Mutations in a minibinder against a Nif11 domain-containing protein

The target was a Nif11 domain-containing protein from Methylococcaceae.

Target sequence: MISSFREALEQARAALPDSSFAKQEGIDPELIHRINAALGSTDTNDAQLKQLLIESRIALPTAWQNHGGCSEELLDTIDRAILK

Starting binder sequence: MSKLARAFLRQLRREFESPAAIRRAKTGAEIVLEDARHQGKSEREVRDLERRLDRAIERQARGLARRLAAR

Structure prediction before any mutation:
């Protein structure tokens, strides 16, 4: 069974900067490392994926503020996954 | 107060640019409150955080309304 949290987290990761650029965009590089590790492991449980997704949800508007634009479709996708 | 809640409250200090920002802030606040409950915060702590989030969002919403009315 494919976790809805994993699917949403993959989309969130694609919208976040790489760890080497994260600080410049106001994002904790350690968050990026934790997401990469979780997505790279099949053993990460749903609670861990949800927590990372929640942290990503809060971080994403900050990253977009520094580069303009905001993907409301992505935020809606994340919110549906967390709040259900 | 958790690290996530502090980061979100910091984010709420920035001016809202549109009514859509209000909706996104309310959804973000709901997520932050649910996270606090899952982290085992007491009901009092969650209510205190909720009040802080509500006040922050209302402050920004009133500011936005004033700016829109002035145009």
């Amino acid at each position: 069974m494919i976790s809805s949290f994993r699917e949403a987290l993959e989309q969130a990761r694609a919208a976040l900067p790489d760890s080497s650029f994260a600080k410049q965009e106001g994002i904790d590089p350690e968050l990026i490392h934790r997401i990469n590790a979780a997505l790279g492991s099949t053993d990460t449980n749903d609670a861990q994926l949800k927590q990372l997704l929640i942290e990503s949800r809060i971080a994403l508007p900050t990253a977009w503020q520094n580069h303009g634009g905001c993907s409301e479709e992505l935020l809606d996708t994340i919110d549906r996954a967390i709040l259900k | 107060m958790s690290k996530l809640a502090r980061a979100f409250l910091r984010q709420l200090r920035r001016e809202f640019e549109s009514p859509a920002a209000i909706r996104r802030a309310k959804t973000g606040a709901e997520i932050v409150l649910e996270d606090a409950r899952h982290q085992g915060k007491s009901e009092r702590e969650v209510r205190d955080l909720e009040r802080r989030l509500d006040r922050a969002i209302e402050r920004q919403a009133r500011g936005l309304a004033r700016r829109l009315a002035a145009r």

All structures were computed, and each effect came from comparing predicted interfaces, not from measurement.

Step 1 introduced Q11M into helix 1 of the starting binder, the initial template, and was predicted to weaken binding. Gln11 had hydrogen-bonded to the target's Thr62 and Ile58 backbone while resting against Pro61. Methionine has no amide to make such bonds, a plausible cause, although the mutant could not be placed on the target reliably enough to read its contacts.

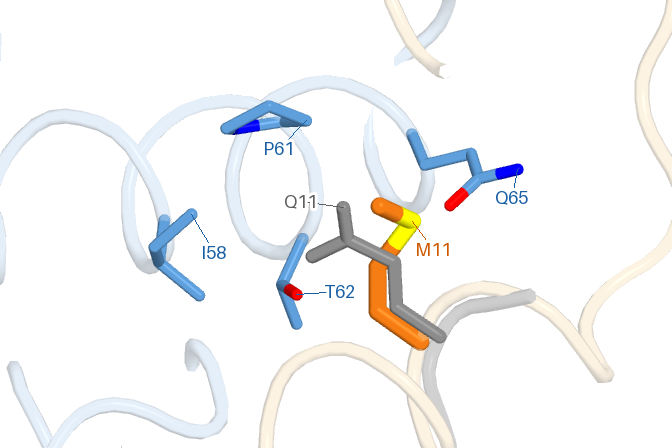
Q11M, with the old side chain in gray, the new one in orange and target residues Ile58, Pro61, Thr62 and Gln65 in blue. These views use one predicted model apiece and draw its polar contacts as dashes; the text follows the consensus of the predictions, so the two can differ.

In step 2, D35E in helix 2 left predicted affinity essentially unchanged. Asp35 had only grazed the target's Gln51 and Ile54, whereas the longer glutamate reached Gln51 with a hydrogen bond. The new bond brought no evident benefit, and the template kept aspartate.

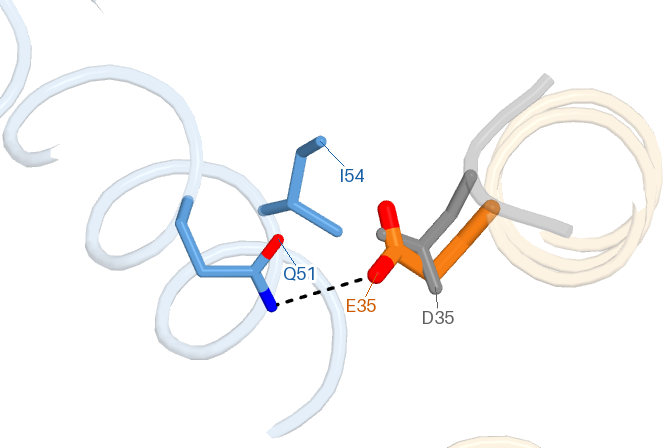
D35E beside target residues Gln51 and Ile54.

The predicted effect of R14G, a loop mutation in step 3, was neutral. Arg14 had hydrogen-bonded to the target's Gln65, and glycine made no lasting contact, which suggested that this bond contributed little. The mutation was not carried forward.

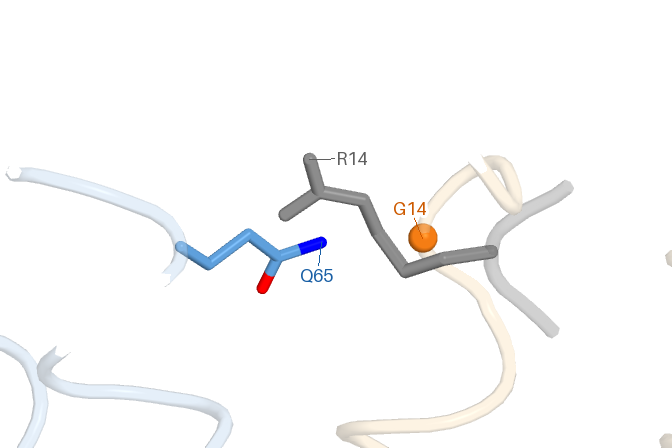
R14G near target residue Gln65.

Step 4 tried Q11R, and predicted affinity was lower. The model again gave no dependable placement for the binder. Arginine can donate hydrogen bonds but is longer and charged, so this result and Q11M together suggested that the site by the target's Ile58, Pro61 and Thr62 suited glutamine's compact, neutral amide.

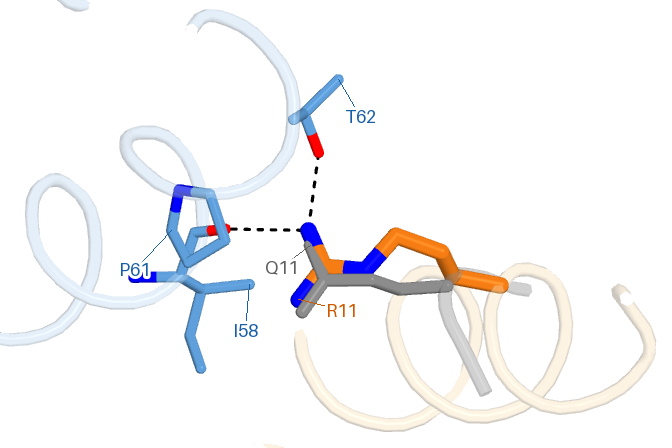
Q11R with target residues Ile58, Pro61 and Thr62.

In step 5, E34L in helix 2 was predicted to strengthen binding greatly. Glu34 had made no persistent contact, and leucine only brushed the target's Lys50 and Ile82, too little to explain so large a gain. Removing a charge beside a hydrophobic patch may have helped, as may leucine's preference for helices. E34L became part of the template.

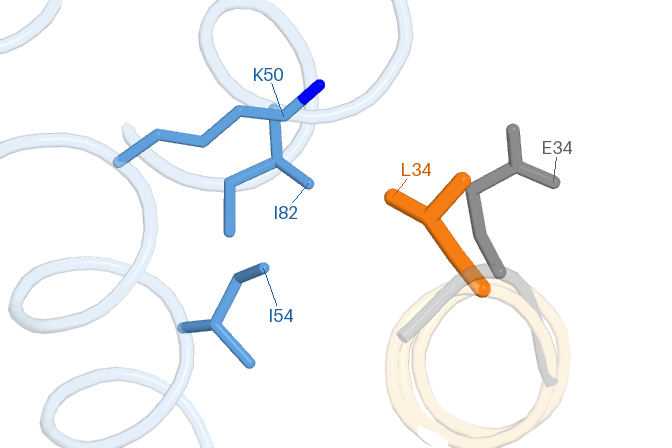
E34L alongside target residues Lys50, Ile54 and Ile82.

Step 6 added F8W in helix 1, giving a design predicted to bind worse than the new template. Phe8 had lain against the target's Ile58, and tryptophan kept that contact while also reaching Pro61. However, the binder's Gln11 lost its hydrogen bond to the Ile58 backbone, perhaps because the larger ring crowded it.

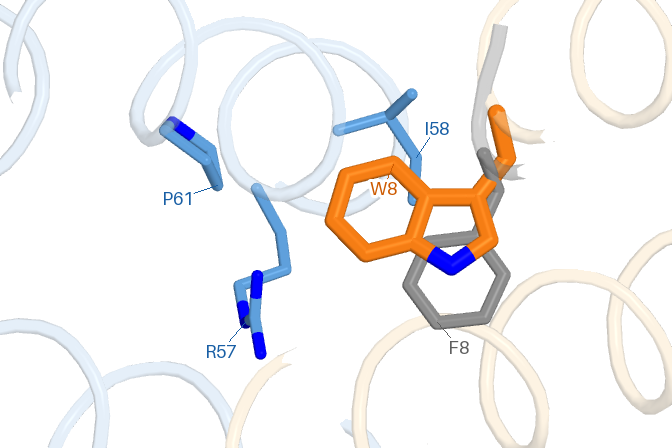
F8W with target residues Arg57, Ile58 and Pro61.

With R24H in helix 2, step 7 gave much higher predicted affinity. Histidine, like arginine, made a backbone hydrogen bond to the target's Arg57 and sat against Glu72 and Leu75, but it traded the salt bridge with Glu72 for a hydrogen bond to Asp76. The binder's Ala20 also came to rest on Glu72, and its Thr27 gained a hydrogen bond to the target's Asp79. The compact ring probably let helix 2 settle better along this acidic surface. R24H joined E34L in the template.

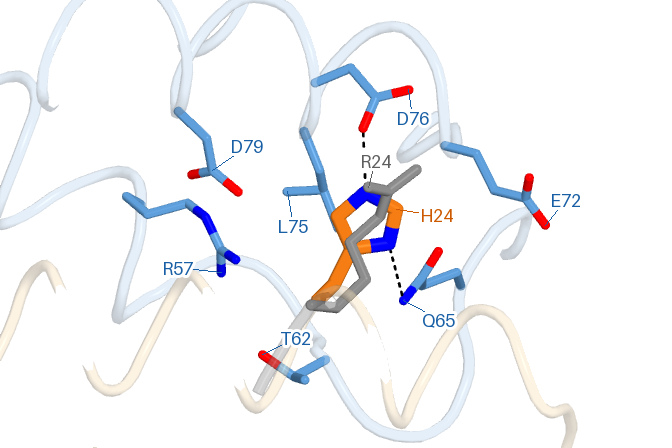
R24H among target residues Arg57, Glu72, Leu75, Asp76 and Asp79.

Step 8, T27V in helix 2, had a negative predicted effect. Valine is shaped like threonine, with a methyl in place of the hydroxyl, so it still touched the target's Asp79 but could not hydrogen-bond to it. The binder's Ala20 and Ile31 also lost their contacts with Glu72 and Asp79, respectively, and His24 lost its bond to Asp76. The hydroxyl seemed to help seat the whole stretch of helix.

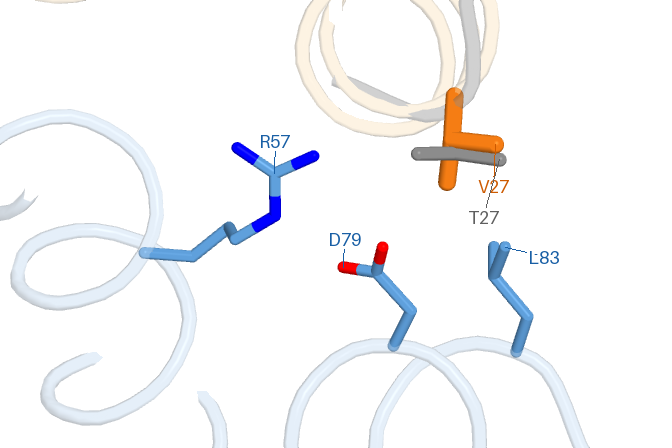
T27V next to target residues Arg57, Asp79 and Leu83.

F8T, in step 9, was predicted to weaken binding sharply. The small threonine hardly reached the target's Ile58, which the phenyl ring had covered. On binder helix 2, Ala20 parted from the target's Glu72, and His24 and Thr27 lost their bonds to Asp76 and Asp79. Read alongside F8W, this pointed to a site sized for phenylalanine.

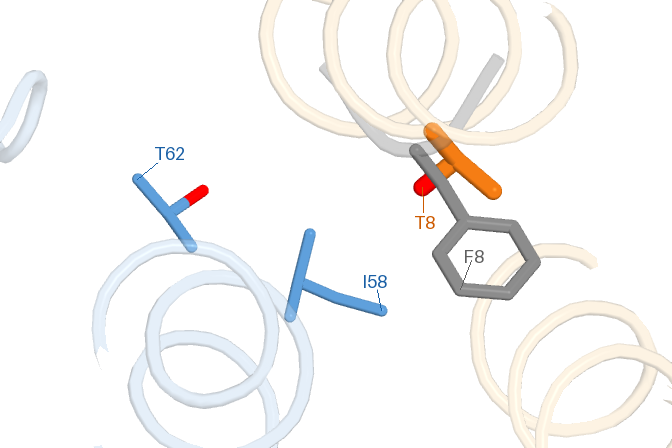
F8T near target residues Ile58 and Thr62.

Step 10 put A20R into helix 2, and the design was predicted to bind worse. Arginine retained alanine's contact with the target's Glu72 and added a salt bridge to it, while the binder's Arg14 gained a hydrogen bond to the target's Gln65. These gains did not explain the result, though the cost of immobilizing and desolvating a long, charged side chain may have outweighed them.

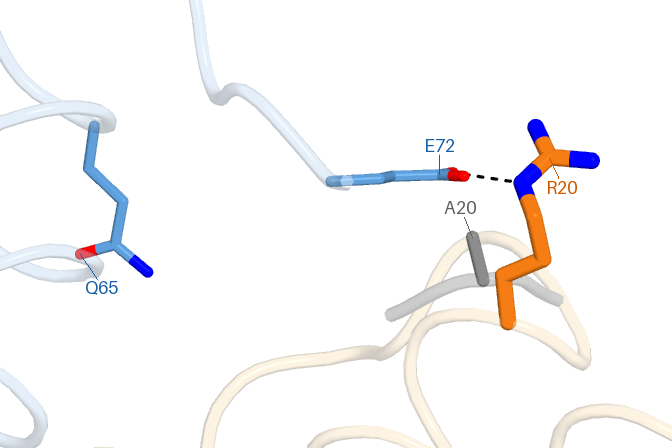
A20R with target residues Gln65 and Glu72.

Predicted affinity was far lower after A25Q, the helix 2 mutation in step 11. Ala25 had lightly touched the target's Thr62, whereas glutamine pressed on Pro61 and the binder shifted position. Its His24 made new contacts with the target's Trp64 and Glu72, and its Val32 with Ile54, but Leu4 and Phe8 came off the target's Ile58, and Gln11 lost its bond to that residue's backbone. There was apparently no room for glutamine without displacing helix 1.

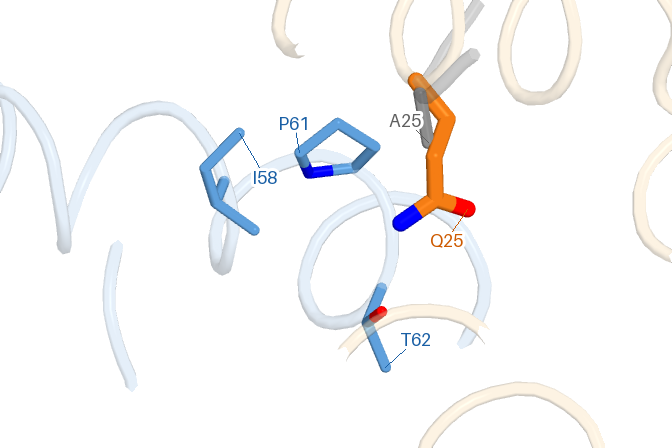
A25Q, with the old binder overlaid on the new pose, near target residues Ile58, Pro61 and Thr62.

In step 12, the predicted effect of D35M was negative. Aspartate had only skimmed the target's Gln51, while methionine lay against Ile54. Further along helix 2, Thr27 lost its hydrogen bond to the target's Asp79, and Ile31 lost contact with the same residue. As with D35E, a new contact from this position did not make a better design.

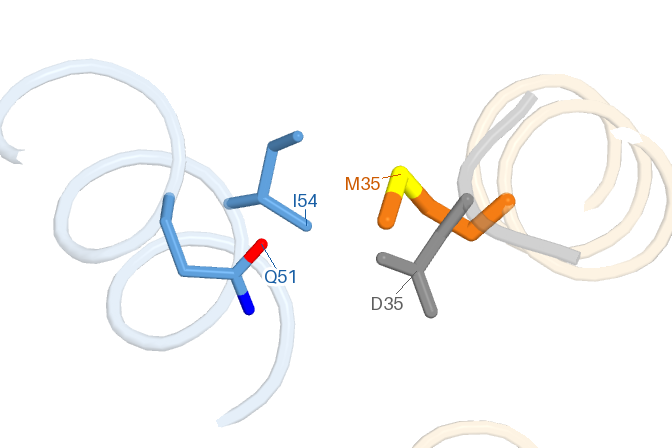
D35M beside target residues Gln51 and Ile54.

Step 13 made L68A in helix 3 and was predicted to weaken binding. Neither leucine nor alanine kept in contact with the target, yet the bond from the binder's Thr27 to the target's Asp79 disappeared. The effect was presumably indirect, with Leu68 perhaps supporting the fold that presented helix 2.

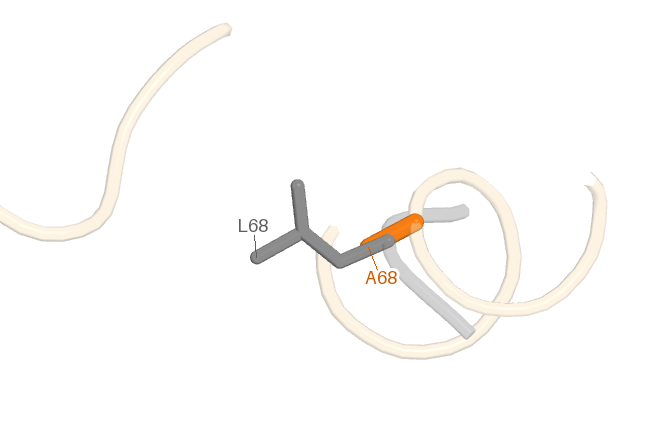
L68A, with no target residue near enough to be drawn.

The design carrying H24W, in step 14, was predicted to bind much worse. Tryptophan preserved the backbone bond to the target's Arg57 and the contacts with Glu72 and Leu75, but not the hydrogen bond to Asp76. The binder's Ile31 reached Arg57, while its Ala20 and Glu30 separated from the target's Glu72 and Leu83, and Thr27 lost its bond to Asp79. Like arginine, tryptophan may have been too large for helix 2 to sit closely.

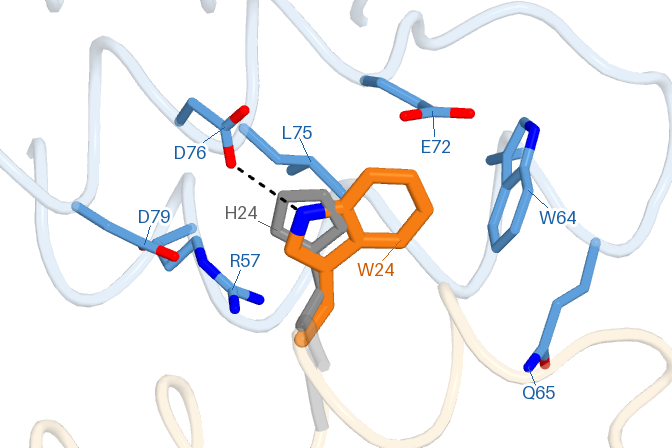
H24W among target residues Arg57, Trp64, Glu72, Leu75, Asp76 and Asp79.

L4S, in helix 1, had a strongly negative predicted effect in step 15. Leu4 had nestled against the target's Glu55 and Ile58, whereas serine made only glancing contact with Ile58. The binder's Glu30 also lost touch with the target's Leu83. A small polar side chain probably could not replace the nonpolar surface that leucine had buried.

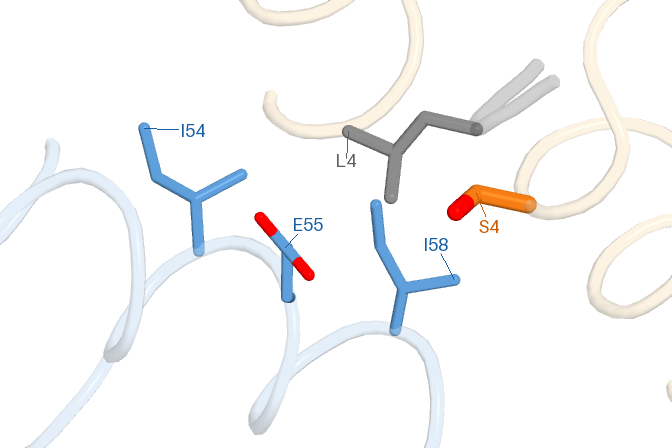
L4S with target residues Ile54, Glu55 and Ile58.

Step 16 tried L4F, and predicted affinity was much lower. Phenylalanine met the target's Glu55 and Ile58 as leucine had, and the binder's Ile31 gained a contact with the target's Arg57, so the contacts did not account for the drop. Together with L4S, it suggested that leucine's size and shape mattered as well as its hydrophobicity.

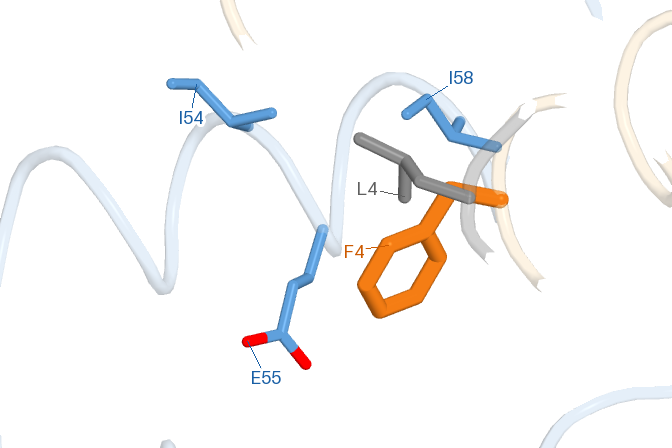
L4F with target residues Ile54, Glu55 and Ile58.

In step 17, A20K was predicted to weaken binding. Lysine kept the contact with the target's Glu72 and formed a salt bridge with it. The binder's Ile31 gained contact with the target's Arg57, but its Thr27 lost the hydrogen bond to Asp79. Both long, basic replacements had fared worse than alanine, implying that small size counted for more here than pairing charges.

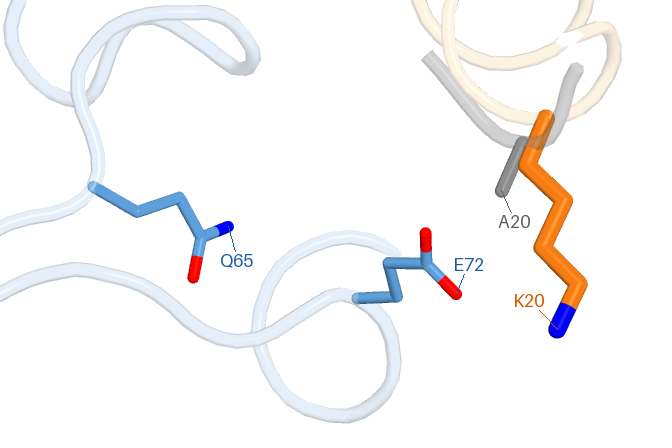
A20K near target residues Gln65 and Glu72.

The best design overall was the template carrying R24H/E34L. Its interface was modelled with confidence, and it was predicted to bind far better than the starting binder.

Final binder sequence: MSKLARAFLRQLRREFESPAAIRHAKTGAEIVLLDARHQGKSEREVRDLERRLDRAIERQARGLARRLAAR

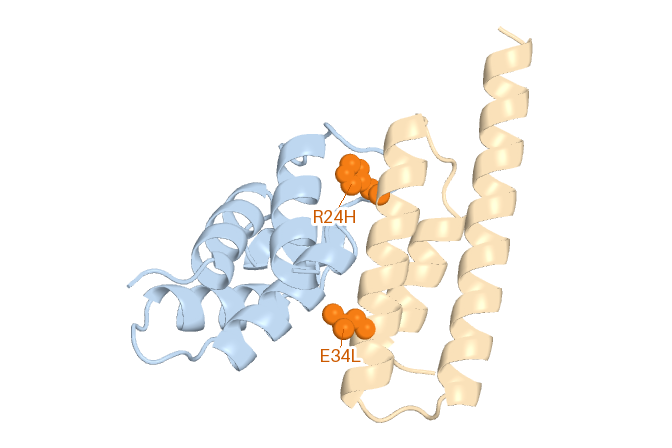
The whole final complex, with the target in pale blue, the binder in pale orange and the side chains changed by R24H/E34L as orange spheres.

The predictions favored a binder that covered the target's Ile58 with well-fitted hydrophobic side chains, supplied by Leu4, Phe8 and Val32. At positions 4 and 8, both smaller and larger replacements lowered predicted affinity. Position 11 was best served by glutamine, which in the final model hydrogen-bonded to the target backbone at Ile58, Leu60 and Thr62.

On helix 2, the predictions favored compact hydrogen-bonding residues facing the target's acids, with His24 at Asp76 and Thr27 at Asp79, together with small alanines at positions 20 and 25. The binder's Ile31, which was never varied, covered the target's Ile54, Ile82 and Leu83, and leucine was much preferred to glutamate at position 34 on the edge of that patch.

The changes to avoid, according to the predictions, were bulk at positions 24 and 25, long basic side chains at 20, loss of the hydroxyl at 27, and trimming Leu68 away from the interface. An added salt bridge or hydrogen bond did not by itself raise predicted affinity. What appeared to matter most was that helices 1 and 2 could both stay seated on the target.